Client: What chemical problem does this site on the bacterial histidine triad (HIT) protein pose?

Consultant: It sets a hydrophobic patch among histidines and loops rich in acidic and basic side chains. A binder has to cover the greasy surface while finding partners for the polar groups it buries.

Client: The target sequence is: MENCVFCKIIDREIPSFIIDEDDTLIVFVSRENHPLIVPKKHIPNIFELDDETAAAIMKKAIKIATATKAALESDGIYITQTNGEAAGQDVFHYHMHIYPKWSDQRTLERDDKSRQDLAEKIKEKLL

The starting minibinder is: RVFVPIDDAERIVRAYLEAEKAGDSKRANELRALFIELKDQDSIRRIREVLGEELYQRWAWAIN

This is the structural model for those sequences.
Amino acid sequence: MENCVFCKIIDREIPSFIIDEDDTLIVFVSRENHPLIVPKKHIPNIFELDDETAAAIMKKAIKIATATKAALESDGIYITQTNGEAAGQDVFHYHMHIYPKWSDQRTLERDDKSRQDLAEKIKEKLL
Amino acid sequence: RVFVPIDDAERIVRAYLEAEKAGDSKRANELRALFIELKDQDSIRRIREVLGEELYQRWAWAIN
């Protein structure tokens, strides 16, 4: 949709650090420096997902979570999403967050160079 | 905790966009923290109303 920030990222009107992409989905680095899995079609939330897109998202989540854990040597992966304003959703285009987690509660830097580096590291593990 | 008045939302978002344009990552990160406080203090509907759609989408991207 013309005003959706994620649609603009998909259309390359706003720059992003892309990790992976196919005909249905795009995976890019969030402003908080973790992967986001996003359908290219503007689907607002989980209640609007068709079965085929939902299956594609979950299959992608396996690949991205595995690659992220390996690339960053994290101890675990935290997967989350918000669906609806009451749940804290603020971009009304479905997206799944893939957070690496370390036992020592390490955090990542959020600057553009660190986000670019994250994208490259994860892409290497996808190959 | 820092209180962020809703009436300051537009000024803060525009300052963030200028810091990003200038490549001032430290300033941009400081301003992004105020966006999170704004979300905690007000409803999405109120924030969207005050900012208008274009600035709202930039604010929402910044905290995702």

Consultant: Every structure and change in binding here comes from computation, not measurement. Swaps are always in the binder, and each mutant is compared with the parent, the best design so far.

Client: What happens with R32Y and K39N?

Consultant: They are predicted to weaken binding. In the parent's second helix, R32 only grazes target R31 and R110, while K39 forms a salt bridge with target D90 and a hydrogen bond to the backbone of G88. Shorter, neutral asparagine cannot keep that bridge, but the mutant has no reliable pose to confirm the cause.

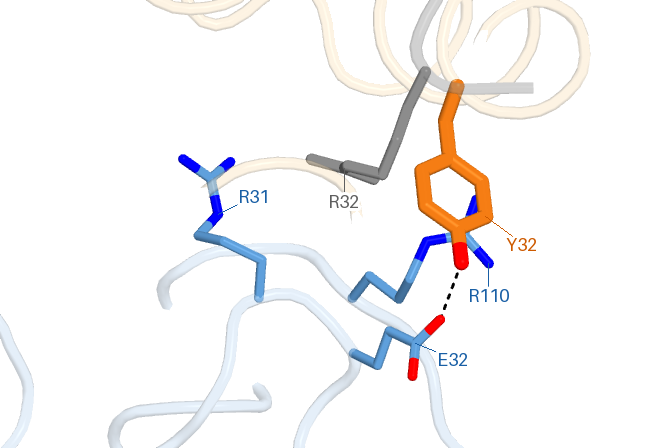
R32Y beside target R31, E32 and R110, with the old side chain gray, the new one orange and the target blue. Throughout, dashed lines are the polar contacts of just the one model drawn; the text counts only contacts that most of the models share.

Client: How about R58M with N64Q?

Consultant: This pair is expected to help, and becomes the parent. At the binder's tip, Q64 keeps asparagine's hydrogen bonds to target S30, D90 and H95, and adds packing against F6 and V91, plausibly through its extra methylene. M58, in the fourth helix, brushes target V5 and I14, where arginine had no steady contact. Either swap could contribute.

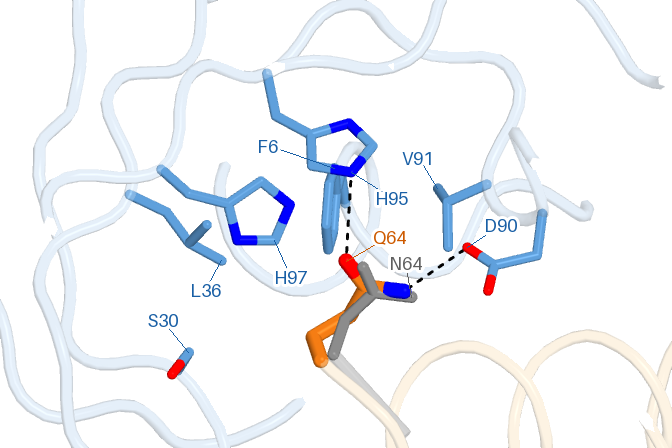
N64Q among target F6, S30, D90, V91 and H95.

Client: And K39F with Q64N?

Consultant: Binding is predicted to weaken sharply. No dependable pose emerges, but phenylalanine cannot replace lysine's salt bridge to target D90, and the shorter asparagine probably gives up the packing on F6 and V91.

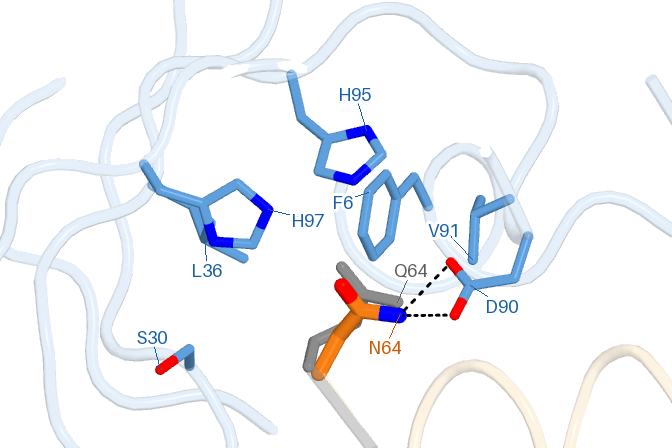
Q64N near target F6, D90, V91 and H95.

Client: What do Y16F and I63F do?

Consultant: They are expected to hurt badly. Removing the hydroxyl from Y16, in the first helix, removes its hydrogen bond to target R31, and binder K39 stops packing on target G88. Position 63 skims target E32 and D90 with either side chain, so the larger ring adds no evident grip.

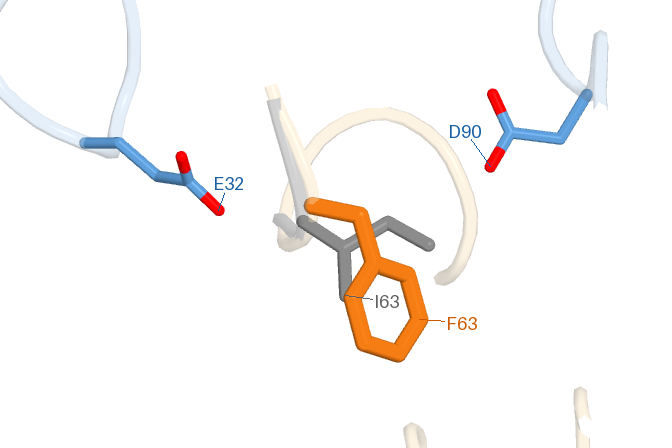
I63F beside target E32 and D90.

Client: What about F3H, S25Y and D40E?

Consultant: Together they are predicted to strengthen binding, and all are carried forward. In the second helix, S25 hardly reaches target D111, whereas Y25 lies against D111 and D112 and hydrogen-bonds to D112. Positions 3 and 40 make no steady contact, so tyrosine's reach is the likeliest explanation, though it is not isolated. The gain comes despite binder R32 losing a salt bridge to target E32.

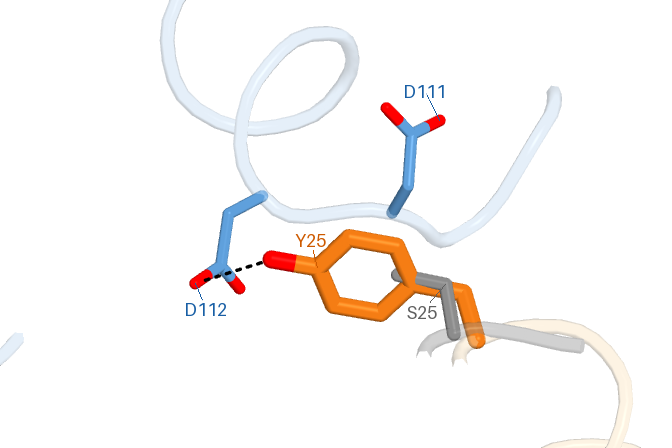
S25Y beside target D111 and D112.

Client: Suppose we take R48Y and I63L?

Consultant: Predicted binding is essentially unchanged, so the parent stays. Position 48, in the third helix, loses only a glancing touch on target F92, and leucine skims target E32 and D90 just as isoleucine does.

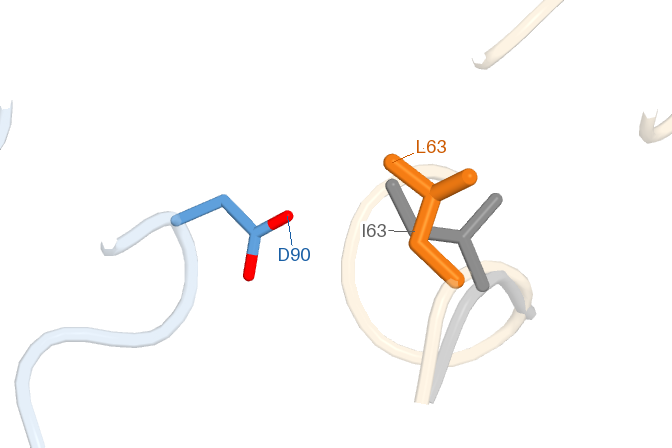
I63L next to target D90.

Client: And E20W, R32H and W61L?

Consultant: Expect them to hurt severely. In the parent, W61 of the fourth helix spreads across target V5, F6, I9, F28, S30 and R31, a surface leucine is probably too small to cover. E20W also removes the charge that pairs with target R31, while R32 sits near like charges. Without a trustworthy pose, the blame cannot be divided.

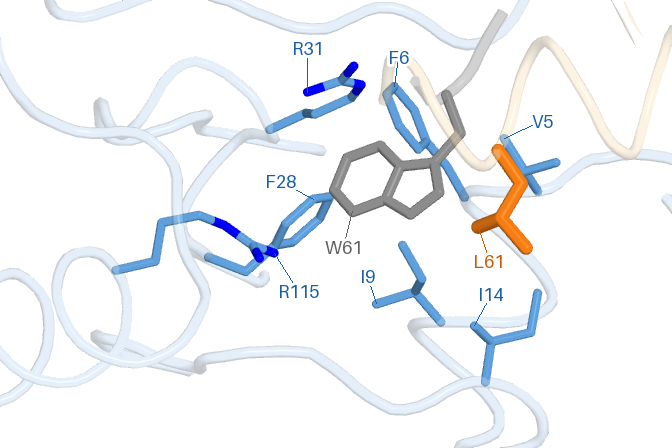
W61L against target V5, F6, I9, F28 and R31.

Client: How do K39N and Q64M fare?

Consultant: The prediction is weaker binding. M64 packs more widely, reaching target L36 and H97, but loses glutamine's hydrogen bonds to D90 and H95. N39 has none of lysine's contacts with target G88 and D90, and binder Y25 leaves target D111 and D112. Extra packing apparently fails to repay the polar losses.

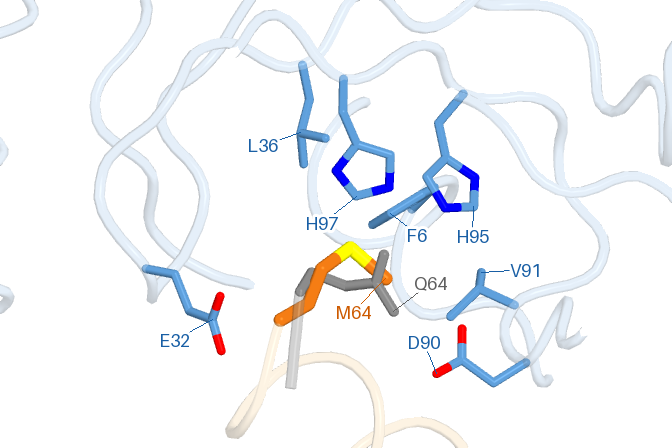
Q64M among target F6, L36, D90, V91, H95 and H97.

Client: What of H3F, F35L and M58R?

Consultant: They are expected to make little difference, and are not kept. Positions 3 and 35 have no steady target contact before or after. Arginine gives up M58's packing on target V5, which seems dispensable in this combination.

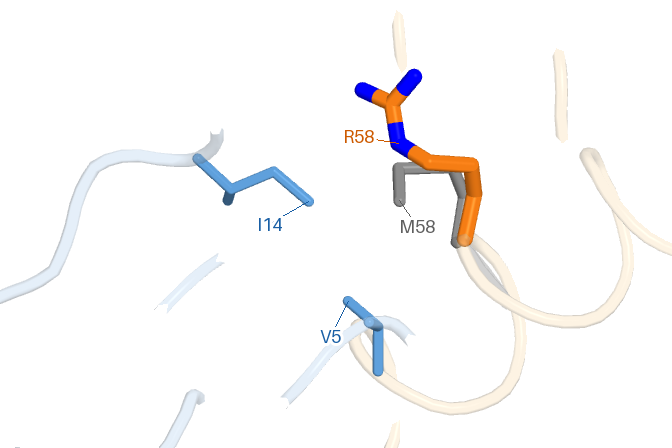
M58R near target V5 and I14.

Client: And R32E with A60W?

Consultant: That is predicted to weaken binding greatly. Glutamate might seem suited to target R31 and R110, but A60, in the fourth helix, sits against target D90, where tryptophan may not fit. Crowding is only an inference, since the mutant's placement is uncertain.

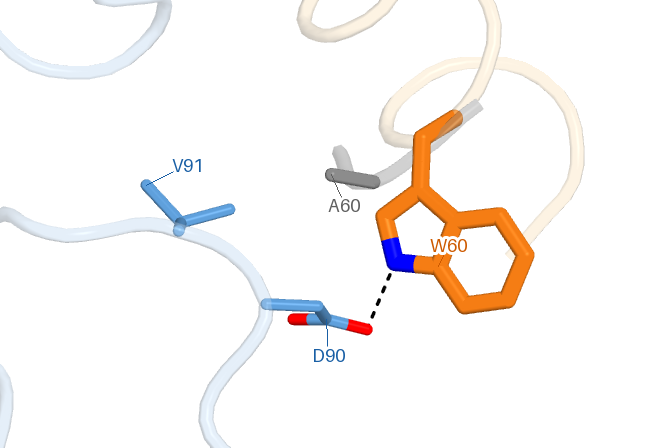
A60W beside target D90 and V91.

Client: What comes of P5D and D42Y?

Consultant: They are expected to help, giving a new parent. Both lie in loops and make no steady target contact before or after, so direct contacts do not explain the gain. Elsewhere, binder N29 gains a hydrogen bond to the backbone of target R110, and binder R32 regains its bridge to target E32.

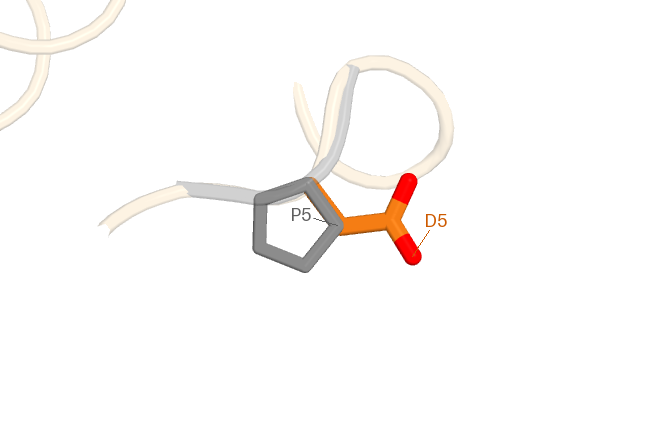
P5D, with no target residue close enough to be drawn.

Client: How about E20Q and R32D?

Consultant: A large weakening of binding is predicted. Q20 reduces the salt bridge with target R31 to a hydrogen bond. D32 trades the bridge to target E32 for one to R110, and binder N29 loses its bond to R110's backbone. Relieving like-charge neighbours seems not to offset these losses.

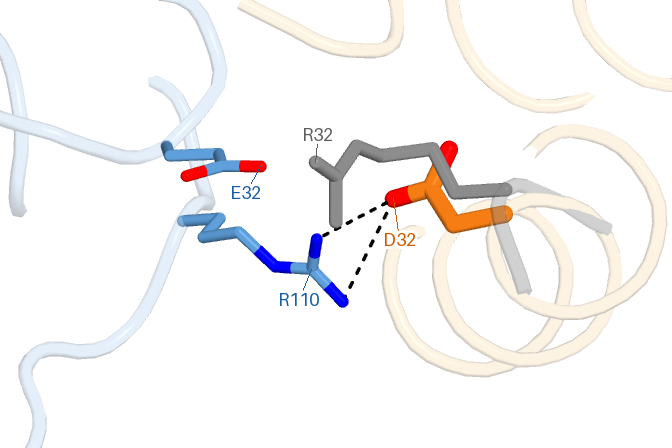
R32D with target E32 and R110.

Client: And Y56K with Q64V?

Consultant: These should hurt considerably, by prediction. The parent's Y56, in the fourth helix, hydrogen-bonds to the backbone of target D90, and Q64 bonds to D90 and H95. Valine's side chain cannot hydrogen-bond, and flexible lysine may replace tyrosine poorly, though no convincing pose is available to check.

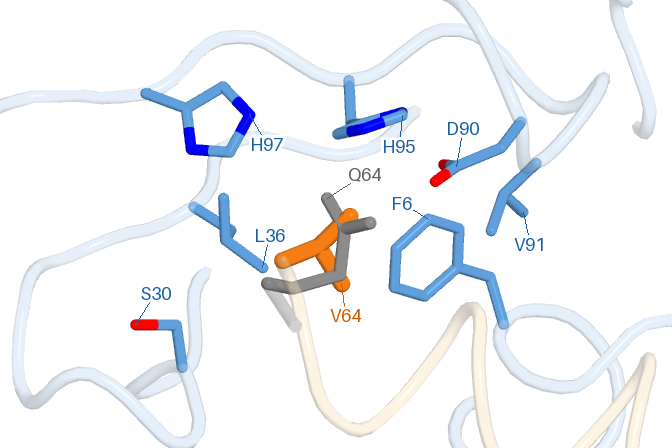
Q64V near target F6, D90, V91 and H95.

Client: What about R32Q, Y56N and I63F?

Consultant: Binding is predicted to be much weaker. Glutamine lacks the charge to bridge to target E32, and asparagine may fall short of the D90 backbone that tyrosine reaches. F63 adds bulk where isoleucine makes only light contact. The pose is unresolved, so these remain guesses.

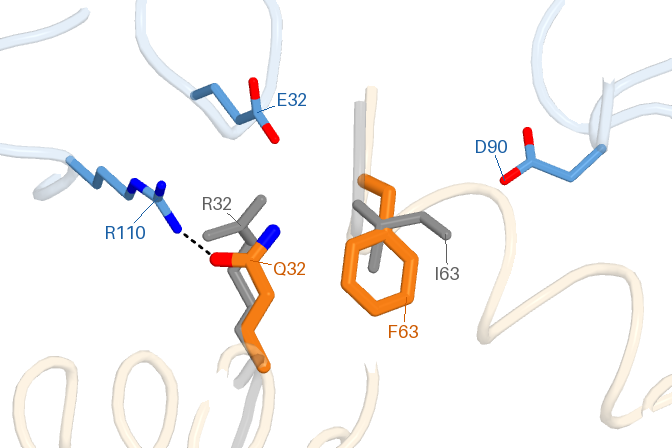
R32Q and I63F with target E32, D90 and R110.

Client: And N29D with Q57V?

Consultant: They are expected to hurt. D29 rests on target R110 but loses the bond to its backbone. V57, in the fourth helix, packs on target N3, V5 and K8 but lacks glutamine's hydrogen bond to the V5 backbone. Binder R32 also loses its bridge to target E32. Again, packing seems a poor exchange for polar bonds.

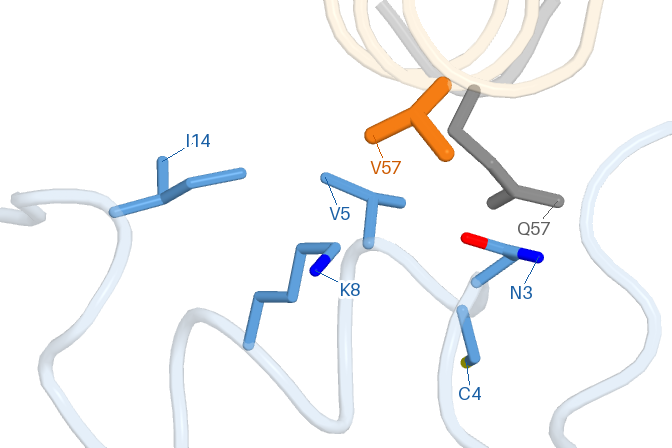
Q57V among target N3, C4, V5 and K8.

Client: What do E40H and M58R do?

Consultant: They are predicted to weaken binding markedly. Position 40 has no steady contact either way, R58 loses the packing on target V5, and binder Y25 lets go of target D112. Since M58R was tolerated in another combination, losing methionine alone may not explain this.

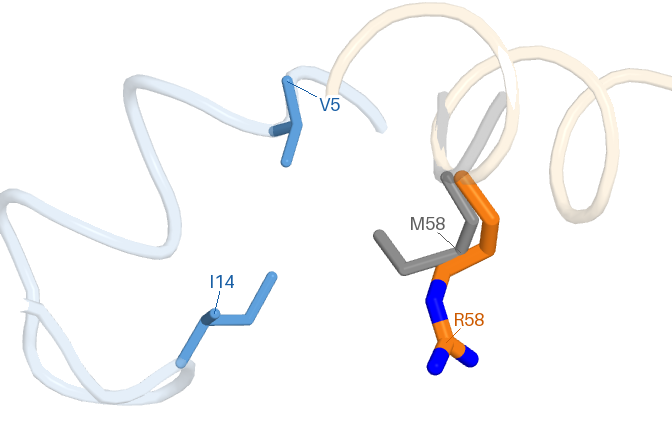
M58R alongside target V5 and I14.

Client: Which design is best overall?

Consultant: The one carrying F3H, P5D, S25Y, D40E, D42Y, R58M and N64Q. It is predicted to bind far more strongly than the start, with a confidently modelled interface.

Its sequence is: RVHVDIDDAERIVRAYLEAEKAGDYKRANELRALFIELKEQYSIRRIREVLGEELYQMWAWAIQ

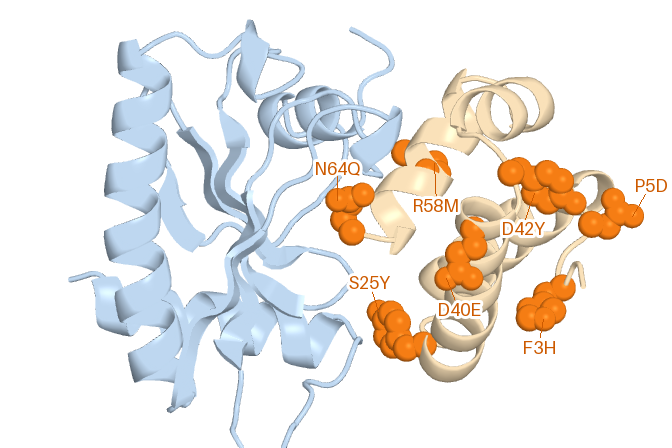
The final complex, with the target pale blue, the binder pale orange and side chains that differ from the start as orange spheres.

Client: So what does this target want from a binder?

Consultant: The predictions favor a large aromatic, W61, on the target's hydrophobic patch, and Q64, which both packs and hydrogen-bonds. Around target D90 they favor positive K39, hydrogen-bonding Y56 and small A60, with I44 packing nearby. Acidic E20 pairs with target R31, basic R32 with target E32, and Y25 reaches target D112, while N29 and Q57 bond to target backbone.

They disfavor trading these polar contacts for grease, neutralizing the salt bridges, shrinking position 61, and putting bulky rings at 60 or 63. Because the swaps come in groups, each preference is an inference.